Mutating a nanobody against an ArnR1-like winged helix-turn-helix protein

The target is an ArnR1-like winged helix-turn-helix domain-containing protein from a Candidatus Bathyarchaeota archaeon, possibly just one domain of it. The site is mostly helical, with adjoining loops, and mixes hydrophobic and charged side chains. Nothing here is measured experimentally: all structures and binding effects are computed.

Target sequence: MLKRYIKEIYPRAYMNKVKDNPLKIKMKLENICVAHSFFILSALKLNSNPLSIPEIAREISRLTMGKITLQDQQARGPTQTLAKRGLLREIPTYYGSRKITKYVITPLGLRYLDALERFLEALKD

Starting nanobody (VHH): QVQLAESGGGLVQPGGSLRLSCSASGGIFDIYAMGWYRQAPGKQRELVASIFGSYLSITNYADSVKGRFTISRDNVEKRVYLEMNNLKPEDTAVYYCNAIWNGREYWGQGTQVTVSS

Co-folded model of the target and the binder:
């Protein structure tokens, strides 16, 4: 679903990259982390408050008018990977023994989002 | 303070066209997410079209306007546009410009669009 959304918006960029290095482009475009990274980082850039995994998923749905709807499990892995790479910072929050991890975008995450956006815009043509 | 100002509304016949403009001023340096909402009398405000990204222009449209309305943006002039074609009486509403910046939502005062013979 996320792949189809990107392909619908940027069909020329998808085709051109497949021609140049189809295995590498296919791995990048089929790499859910790349596509999810853009929307997760965008959701967190637009919010000054830290967001939990369910809150990130809801924000992505809002930004895409429901065209992209992630289950919490689908959002969890990519979000945790971004945090491990330092693009997000984890904010553990406890309610008794129950832990809820929230995330905030870091300055590195903002630079990564800017670079990713420029890359995707260049592929649009 | 961030301020949004709409223009371009008016009275138009069914099948006609209008172009709404929204200018942003007051400290916004990166207009990452902007949109157009509308509110008809007695109805809730609804999202019509949105555009987000600093360089990447990802657009979304309500099903009722898809193919007839086009959202676009000028990042240098800090403006967003809504080109409305093949207007129908059902499009009659107050149209509001919206921006999300630094975790906050900002709204214009609205511009009236009336589609009537």
């Amino acid at each position: 679903m996320l792949k189809r959304y990107i392909k619908e918006i940027y069909p020329r960029a998808y085709m051109n990259k497949v021609k140049d290095n189809p295995l590498k482009i296919k791995m990048k475009l089929e790499n859910i982390c790349v596509a999810h990274s853009f929307f997760i980082l965008s959701a967190l850039k637009l919010n000054s408050n830290p967001l939990s995994i369910p809150e990130i998923a809801r924000e992505i749905s809002r930004l895409t008018m429901g065209k992209i709807t992630l289950q919490d499990q689908q959002a969890r892995g990519p979000t945790q990977t971004l945090a491990k790479r330092g693009l997000l910072r984890e904010i553990p929050t406890y309610y008794g023994s129950r832990k809820i991890t929230k995330y905030v975008i870091t300055p590195l995450g903002l630079r990564y989002l800017d670079a990713l956006e420029r890359f995707l815009e260049a592929l649009k043509d | 303070q961030v301020q949004l100002a709409e223009s371009g509304g008016g009275l138009v016949q069914p099948g006609g066209s209008l172009r709404l403009s929204c200018s942003a001023s007051g400290g916004i340096f990166d207009i990452y997410a902007m949109g157009w909402y509308r509110q008809a009398p007695g109805k809730q405000r609804e999202l019509v079209a949105s555009i987000f990204g600093s360089y990447l222009s990802i657009t979304n449209y309500a099903d009722s306007v898809k193919g007839r309305f086009t959202i676009s943006r000028d990042n240098v002039e800090k403006r967003v546009y809504l080109e409305m074609n093949n207007l129908k009486p059902e499009d009659t509403a107050v149209y509001y410009c919206n921006a999300i910046w630094n975790g906050r939502e900002y709204w214009g005062q609205g511009t009236q669009v009336t589609v009537s013979s």

Numbering is sequential along each chain, with no antibody scheme applied. Initially, the nanobody's CDR1 lies against target Ser42, Lys45 and Leu46, its CDR2 reaches from target Phe38 to the helix carrying Glu117, and its framework meets target Met65. All mutations are in the nanobody, and each variant is made from and compared with the best design so far, the incumbent.

Variant 1. Upon Ser54→Arg in CDR2, the complex is predicted to form more readily. Serine hydrogen-bonds to target Lys45. Arginine gives that up and puts its positive charge near that same lysine, but it forms a salt bridge with target Asp114 and keeps the backbone hydrogen bond to Glu117. The new ion pair presumably outweighs the repulsion. Arg54 is carried forward.

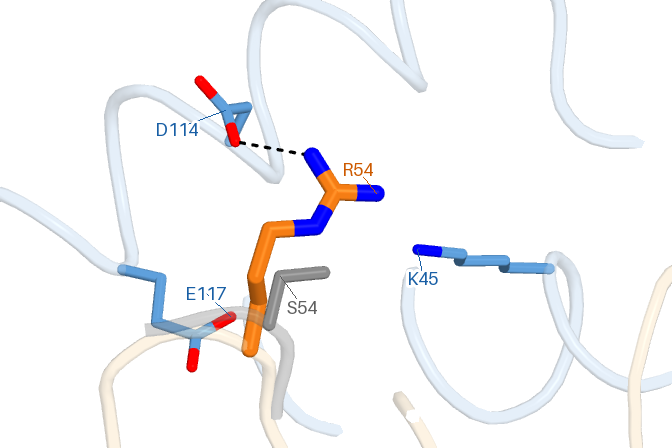
Ser54→Arg beside target Lys45, Asp114 and Glu117, with the old side chain gray, the new one orange and target residues blue. Only one of the repeated predictions is pictured each time, with dashes for its possible hydrogen bonds; only those that persist from model to model count as bonds in the text.

Variant 2. Tyr32→Trp, Thr59→Asp and Ile100→Pro together: probable impairment of binding. In the incumbent, CDR1's Tyr32 hydrogen-bonds to target Ser42 and nestles against Lys45 and Leu46. Ile100 in CDR3 also touches target Leu46, while Thr59 in CDR2 only grazes Lys67. The variant has no reliable pose. Losing the tyrosine hydroxyl or constraining CDR3 with proline could each hurt, but the effects can't be separated.

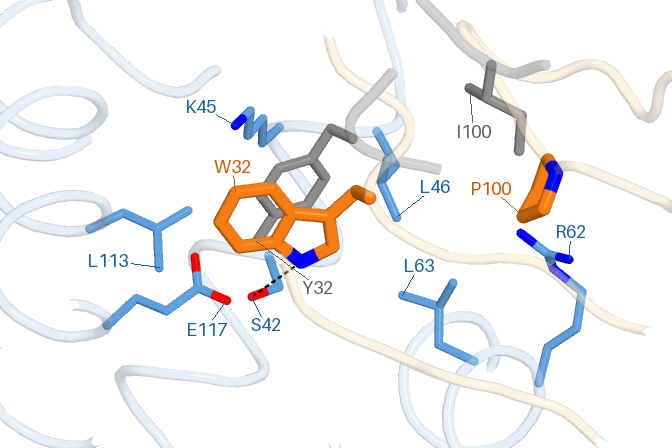
Tyr32→Trp and Ile100→Pro, with target residues including Ser42, Lys45 and Leu46.

Variant 3. According to the prediction, the Ile58→Val, Ile100→Trp variant binds worse than the incumbent. Ile58 in CDR2 rests on target Tyr5 and Phe38, and Ile100 on Leu46. One hydrophobic side chain shrinks and the other grows, but with no dependable model of the complex, their new contacts are unknown.

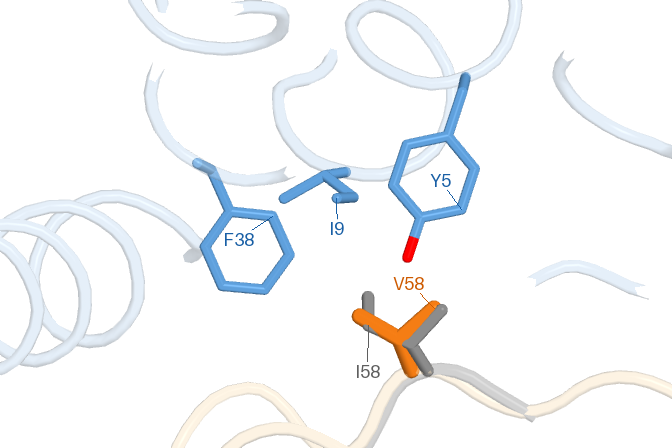
Ile58→Val near target Tyr5, Ile9 and Phe38.

Variant 4. Here it is Ile100→Trp alone, and predicted binding worsens. Again the placement is uncertain. Replacing the isoleucine beside target Leu46 with a broad indole ring is therefore enough to hurt on this background, though the contacts don't reveal why.

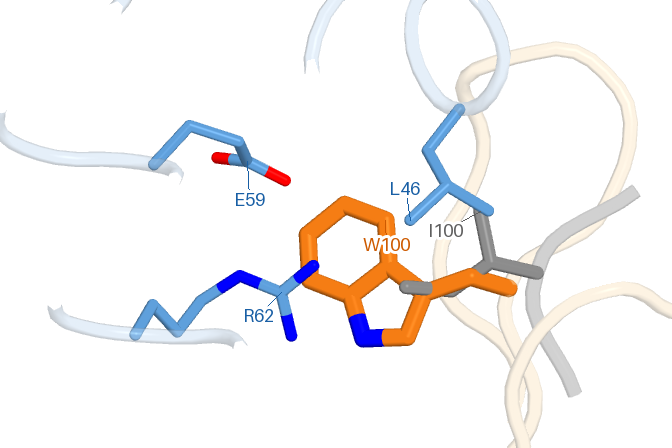
Ile100→Trp near target Leu46, Glu59 and Arg62.

Variant 5. As I read the prediction, Asp30→Leu with Tyr55→Asn and Leu56→Met is a large loss for binding. Asp30 in CDR1 makes a salt bridge with target Lys45. In CDR2, Tyr55 hydrogen-bonds to target Asp114 and Arg118, and Leu56 sits among Tyr10, Phe38, Glu117, Leu120 and Glu121. No trustworthy pose emerges. Removing a charge pair while altering two well-packed residues may simply disturb too much.

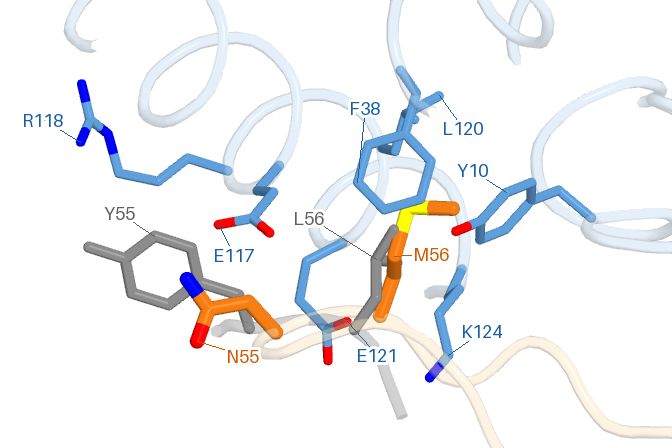
Leu56→Met and Tyr55→Asn, with target residues including Phe38, Glu117, Arg118 and Leu120.

Variant 6. With Tyr32→Trp and Gly53→Tyr, the complex is expected to form less readily. Tryptophan lacks the hydroxyl Tyr32 offers to target Ser42, and the other mutation puts a ring in CDR2 where glycine just brushes target Glu117. Crowding is plausible, but the pose is too uncertain to confirm it.

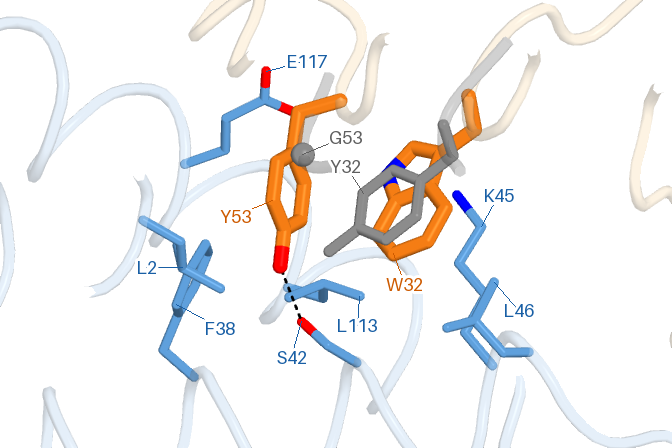
Tyr32→Trp and Gly53→Tyr, with target residues including Ser42, Leu46 and Glu117.

Variant 7. Asp30→Glu, Tyr32→Asp and Thr59→Ile against this target: binding is probably impaired. Glutamate keeps the charge that pairs with target Lys45, and Thr59 has little contact to lose. I suspect position 32, since aspartate cannot cover target Leu46 as a ring does. That is only an inference, with three mutations and no settled pose.

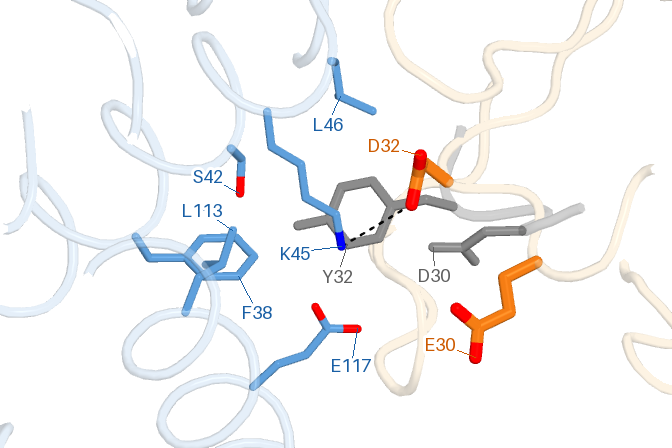
Tyr32→Asp and Asp30→Glu, with target residues including Ser42, Lys45 and Leu46.

Variant 8. The prediction has the Leu56→Lys, Thr59→Glu, Glu105→Trp variant binding far worse than the incumbent. Thr59 and CDR3's Glu105 only skim target Lys67 and Arg62, respectively, whereas Leu56 is surrounded by target side chains. A charge beside target Phe38 and Leu120 could be costly even with glutamates nearby, although the model cannot place this variant confidently.

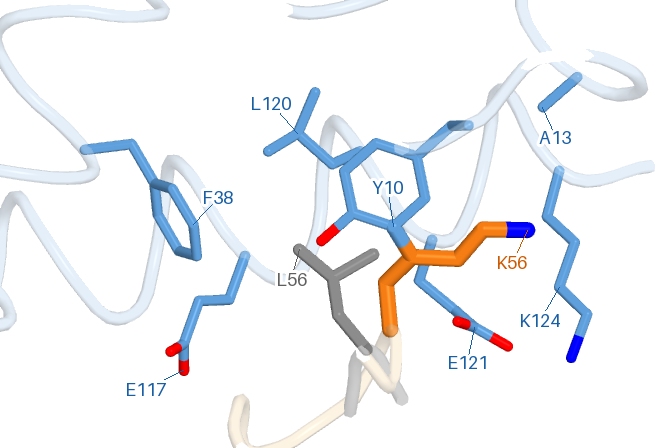
Leu56→Lys, with target residues including Tyr10, Phe38, Leu120 and Glu121.

Variant 9. This time it is Tyr55→Ile, Leu56→Phe and Asn102→Gln, and predicted binding improves. Ile55 gives up tyrosine's hydrogen bonds to target Asp114 and Arg118 but still lies along Glu117, Arg118 and Glu121. Phe56 keeps leucine's packing partners and adds target Lys124, though its backbone bond to Glu117 is absent here. In CDR3, where Asn102 has no steady contact, Gln102 hydrogen-bonds to target Ser48 and, backbone to backbone, to Leu46.

The pose also shifts: nanobody Tyr32 trades its hydrogen bond with target Ser42 for one with Lys45, and Arg54 loses its backbone bond to target Glu117. Fuller packing and a new CDR3 attachment may share the credit. All three mutations are kept.

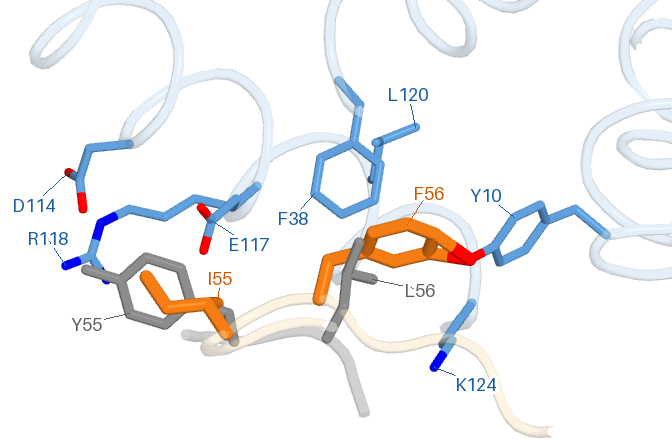
Leu56→Phe and Tyr55→Ile, with target residues including Phe38, Glu117, Arg118 and Lys124.

Variant 10. The way I see it, Tyr32→Val with Asn98→Phe and Trp101→Val is a large predicted loss. Tyr32 now hydrogen-bonds to target Lys45 and Glu117, which a valine side chain cannot do. In CDR3, Trp101 leans on target Leu46 and Asn98 lightly touches Met65. No credible pose results, perhaps because two rings beside target Leu46 disappear together.

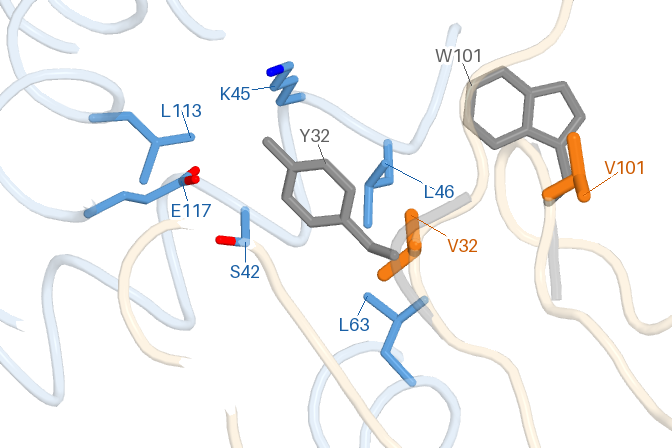
Tyr32→Val and Trp101→Val laid onto the earlier design's pose, with target residues including Lys45, Leu46 and Glu117.

Variant 11. Upon Ser50→Tyr and Phe56→Leu, the complex is predicted to form far less readily. Ser50 in CDR2 already touches target Met65, so tyrosine may not fit, while leucine offers less surface than phenylalanine to the patch around target Phe38 and Leu120. Without a reliable pose, either could be responsible.

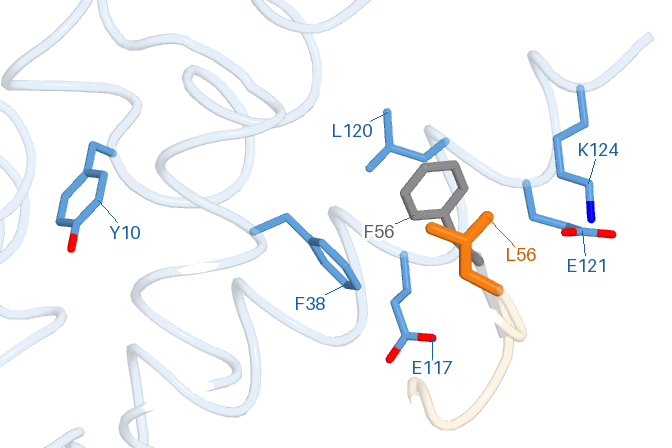
Phe56→Leu, with target residues including Tyr10, Phe38, Leu120 and Lys124.

Variant 12. Tyr32→Asn plus Phe56→Leu: probable severe impairment of binding. Asn32 retains contact with target Leu46 but loses the hydrogen bonds to Lys45 and Glu117. Leu56 holds on to target Phe38 and Leu120 but lets go of Tyr10, Glu117, Glu121 and Lys124. Nanobody Ser57 also loses a backbone bond to target Lys124. The smaller residues apparently lack the rings' reach in this pose.

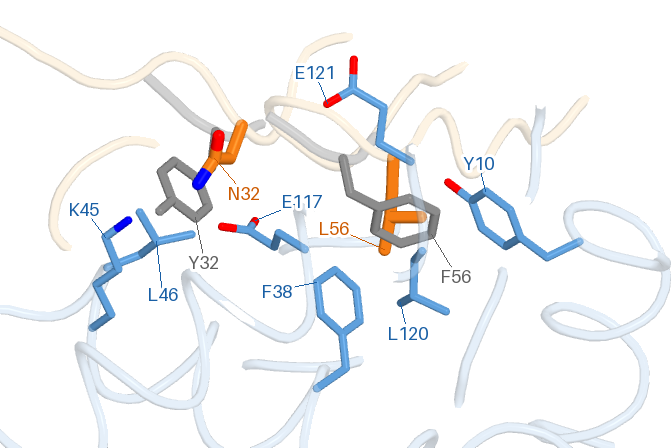
Phe56→Leu and Tyr32→Asn, with target residues including Phe38, Lys45, Leu46 and Leu120.

Variant 13. By the prediction, the Ile58→Val, Ile100→Glu variant binds better than the incumbent. Ile58 touches target Phe39, whereas the smaller valine meets Tyr5, Phe38 and Phe39 in a shifted pose. Glu100 replaces packing against target Arg62 and Leu63 with a salt bridge to Arg62, despite the like charge of nearby Glu59. Nanobody Tyr32 returns to hydrogen-bonding with target Ser42 and picks up Leu113. The ion pair and the reseating could both contribute, and both mutations go forward.

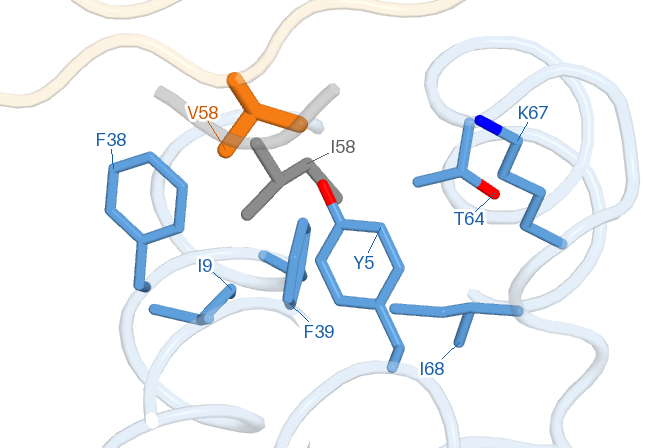
Ile58→Val, with target residues including Tyr5, Phe38 and Phe39.

Variant 14. Now it is Phe52→Leu, Ser57→Gln and Glu100→Trp, and computed binding worsens. Leu52 in CDR2 keeps the ring's partners, target Phe38, Phe39, Ser42 and Leu63. Gln57 loses serine's faint touch on target Lys124. Trp100 lies against target Arg62 but cannot form the salt bridge, and nanobody Arg54 ends up near the like charge of target Lys45. Those electrostatic changes may contribute, but no single mutation can be blamed.

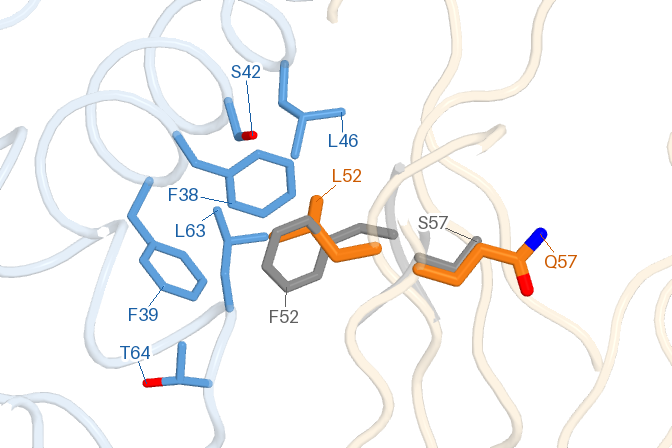
Phe52→Leu and Ser57→Gln, with target residues including Phe38, Phe39, Ser42 and Leu63.

Variant 15. To my eye, Phe52→Leu with Glu100→Trp and Glu105→Asp is a predicted gain. Leu52 again preserves its contacts. Trp100 now spans target Leu46 and Arg62 and hydrogen-bonds to Glu59, turning a repulsive neighbor into a partner. Position 105 has no steady contact before or after. Elsewhere, nanobody Asp63 gains a salt bridge with target Lys67 and Ser50 meets target Met65, while Val58 leaves target Tyr5 and Asn60 loses its bond to the backbone of target Leu63.

The difference from variant 14 must involve keeping Ser57, adding Asp105, or both. Since Trp100 hurts in variant 4, its value seems to depend on its surroundings. All three mutations are kept.

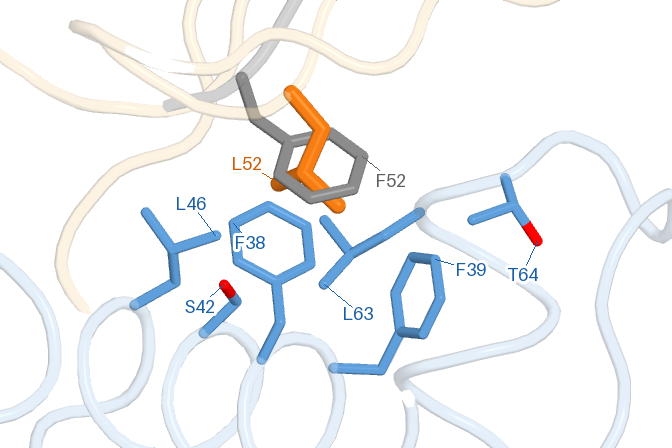
Phe52→Leu, with target residues including Phe38, Phe39, Ser42 and Leu63.

Variant 16. With Phe29→Thr, Asp30→Ser and Ser57→Gln, the complex is expected to form far less readily. Neither CDR1 position touches the target steadily by now, before or after mutation, and position 57 only grazes target Lys124 either way. Yet nanobody Trp100 loses target Leu46 and Glu59, and Ser50 loses target Met65. The effect looks indirect, perhaps acting through loop shape.

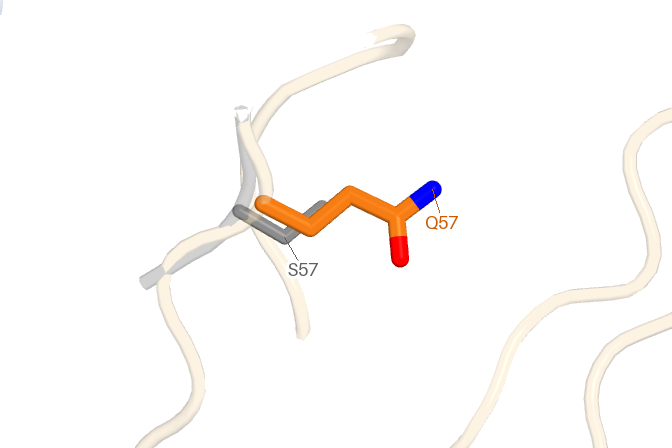
Ser57→Gln, with no target residue close enough to be drawn.

Variant 17. Ala33→Val, Arg54→His and Trp101→Gly: probable major impairment of binding. Ala33 in CDR1 sits against target Leu46, which Trp101 now only brushes, and Arg54 pairs with target Asp114. Histidine, shorter and mostly neutral, is unlikely to keep that bridge. Valine could crowd the contact and glycine could loosen CDR3, but no dependable pose is available to tell.

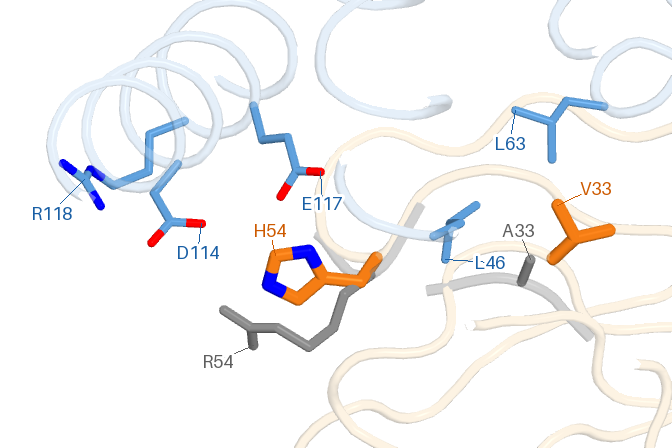
Arg54→His and Ala33→Val, with target residues including Leu46, Asp114 and Glu117.

Variant 18. According to the prediction, the Phe29→Thr, Asp30→Ser variant binds worse than the incumbent. Neither position has a steady target contact, but nearby Tyr32 loses its packing on target Glu117, so the original pair may help shape CDR1. The loss is smaller than in variant 16, which points to an added cost from Gln57 that its own contacts don't explain.

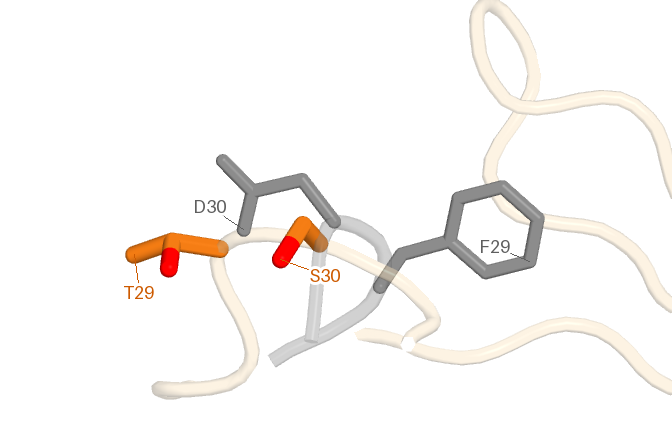
Asp30→Ser and Phe29→Thr, with no target residue close enough to be drawn.

The best design overall is variant 15, which has a confidently modelled interface and is predicted to bind far better than the start. It carries Phe52→Leu, Ser54→Arg, Tyr55→Ile, Leu56→Phe, Ile58→Val, Ile100→Trp, Asn102→Gln and Glu105→Asp.

Final sequence: QVQLAESGGGLVQPGGSLRLSCSASGGIFDIYAMGWYRQAPGKQRELVASILGRIFSVTNYADSVKGRFTISRDNVEKRVYLEMNNLKPEDTAVYYCNAWWQGRDYWGQGTQVTVSS

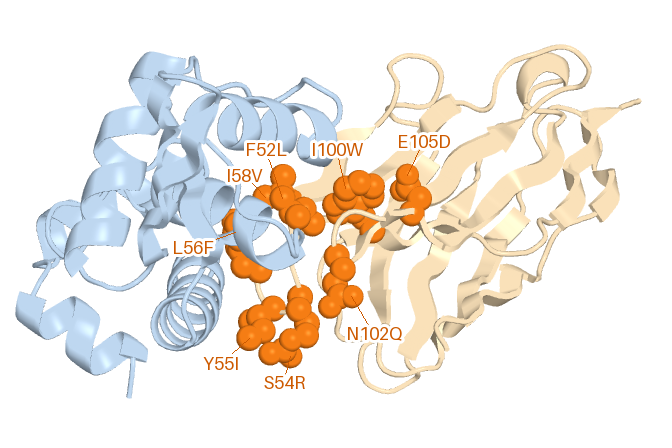
The whole final complex, with the target pale blue, the nanobody pale orange and side chains that differ from the start as orange spheres.

So what does this target want? The predictions favor a hydrophobic CDR2, with nanobody Leu52 and Val58 on target Phe38 and Phe39, Ile55 along the Glu117 helix, and an aromatic Phe56 reaching from Phe38 to Leu120 and Lys124. Beside them, a long positive side chain at nanobody position 54 pairs with target Asp114. This is the only gain traced to a single mutation.

Around target Leu46, they favor nanobody Tyr32, which supplies both a ring and a hydrogen bond, along with a small Ala33 and backbone bonds from Gln102 and Gly103. Nanobody position 100 can engage target Arg62 through glutamate's charge or, in a suitable background, through a tryptophan that also bonds to Glu59. The framework adds Leu47 and Asn60 against target Met65, and Asp63 opposite target Lys67.

The predictions argue against replacing nanobody Tyr32 or putting a smaller or charged residue at 56, although those changes always come with other mutations. They also discourage glutamine at 57 and replacing Phe29 and Asp30 together, even though these positions make little or no contact in the final complex.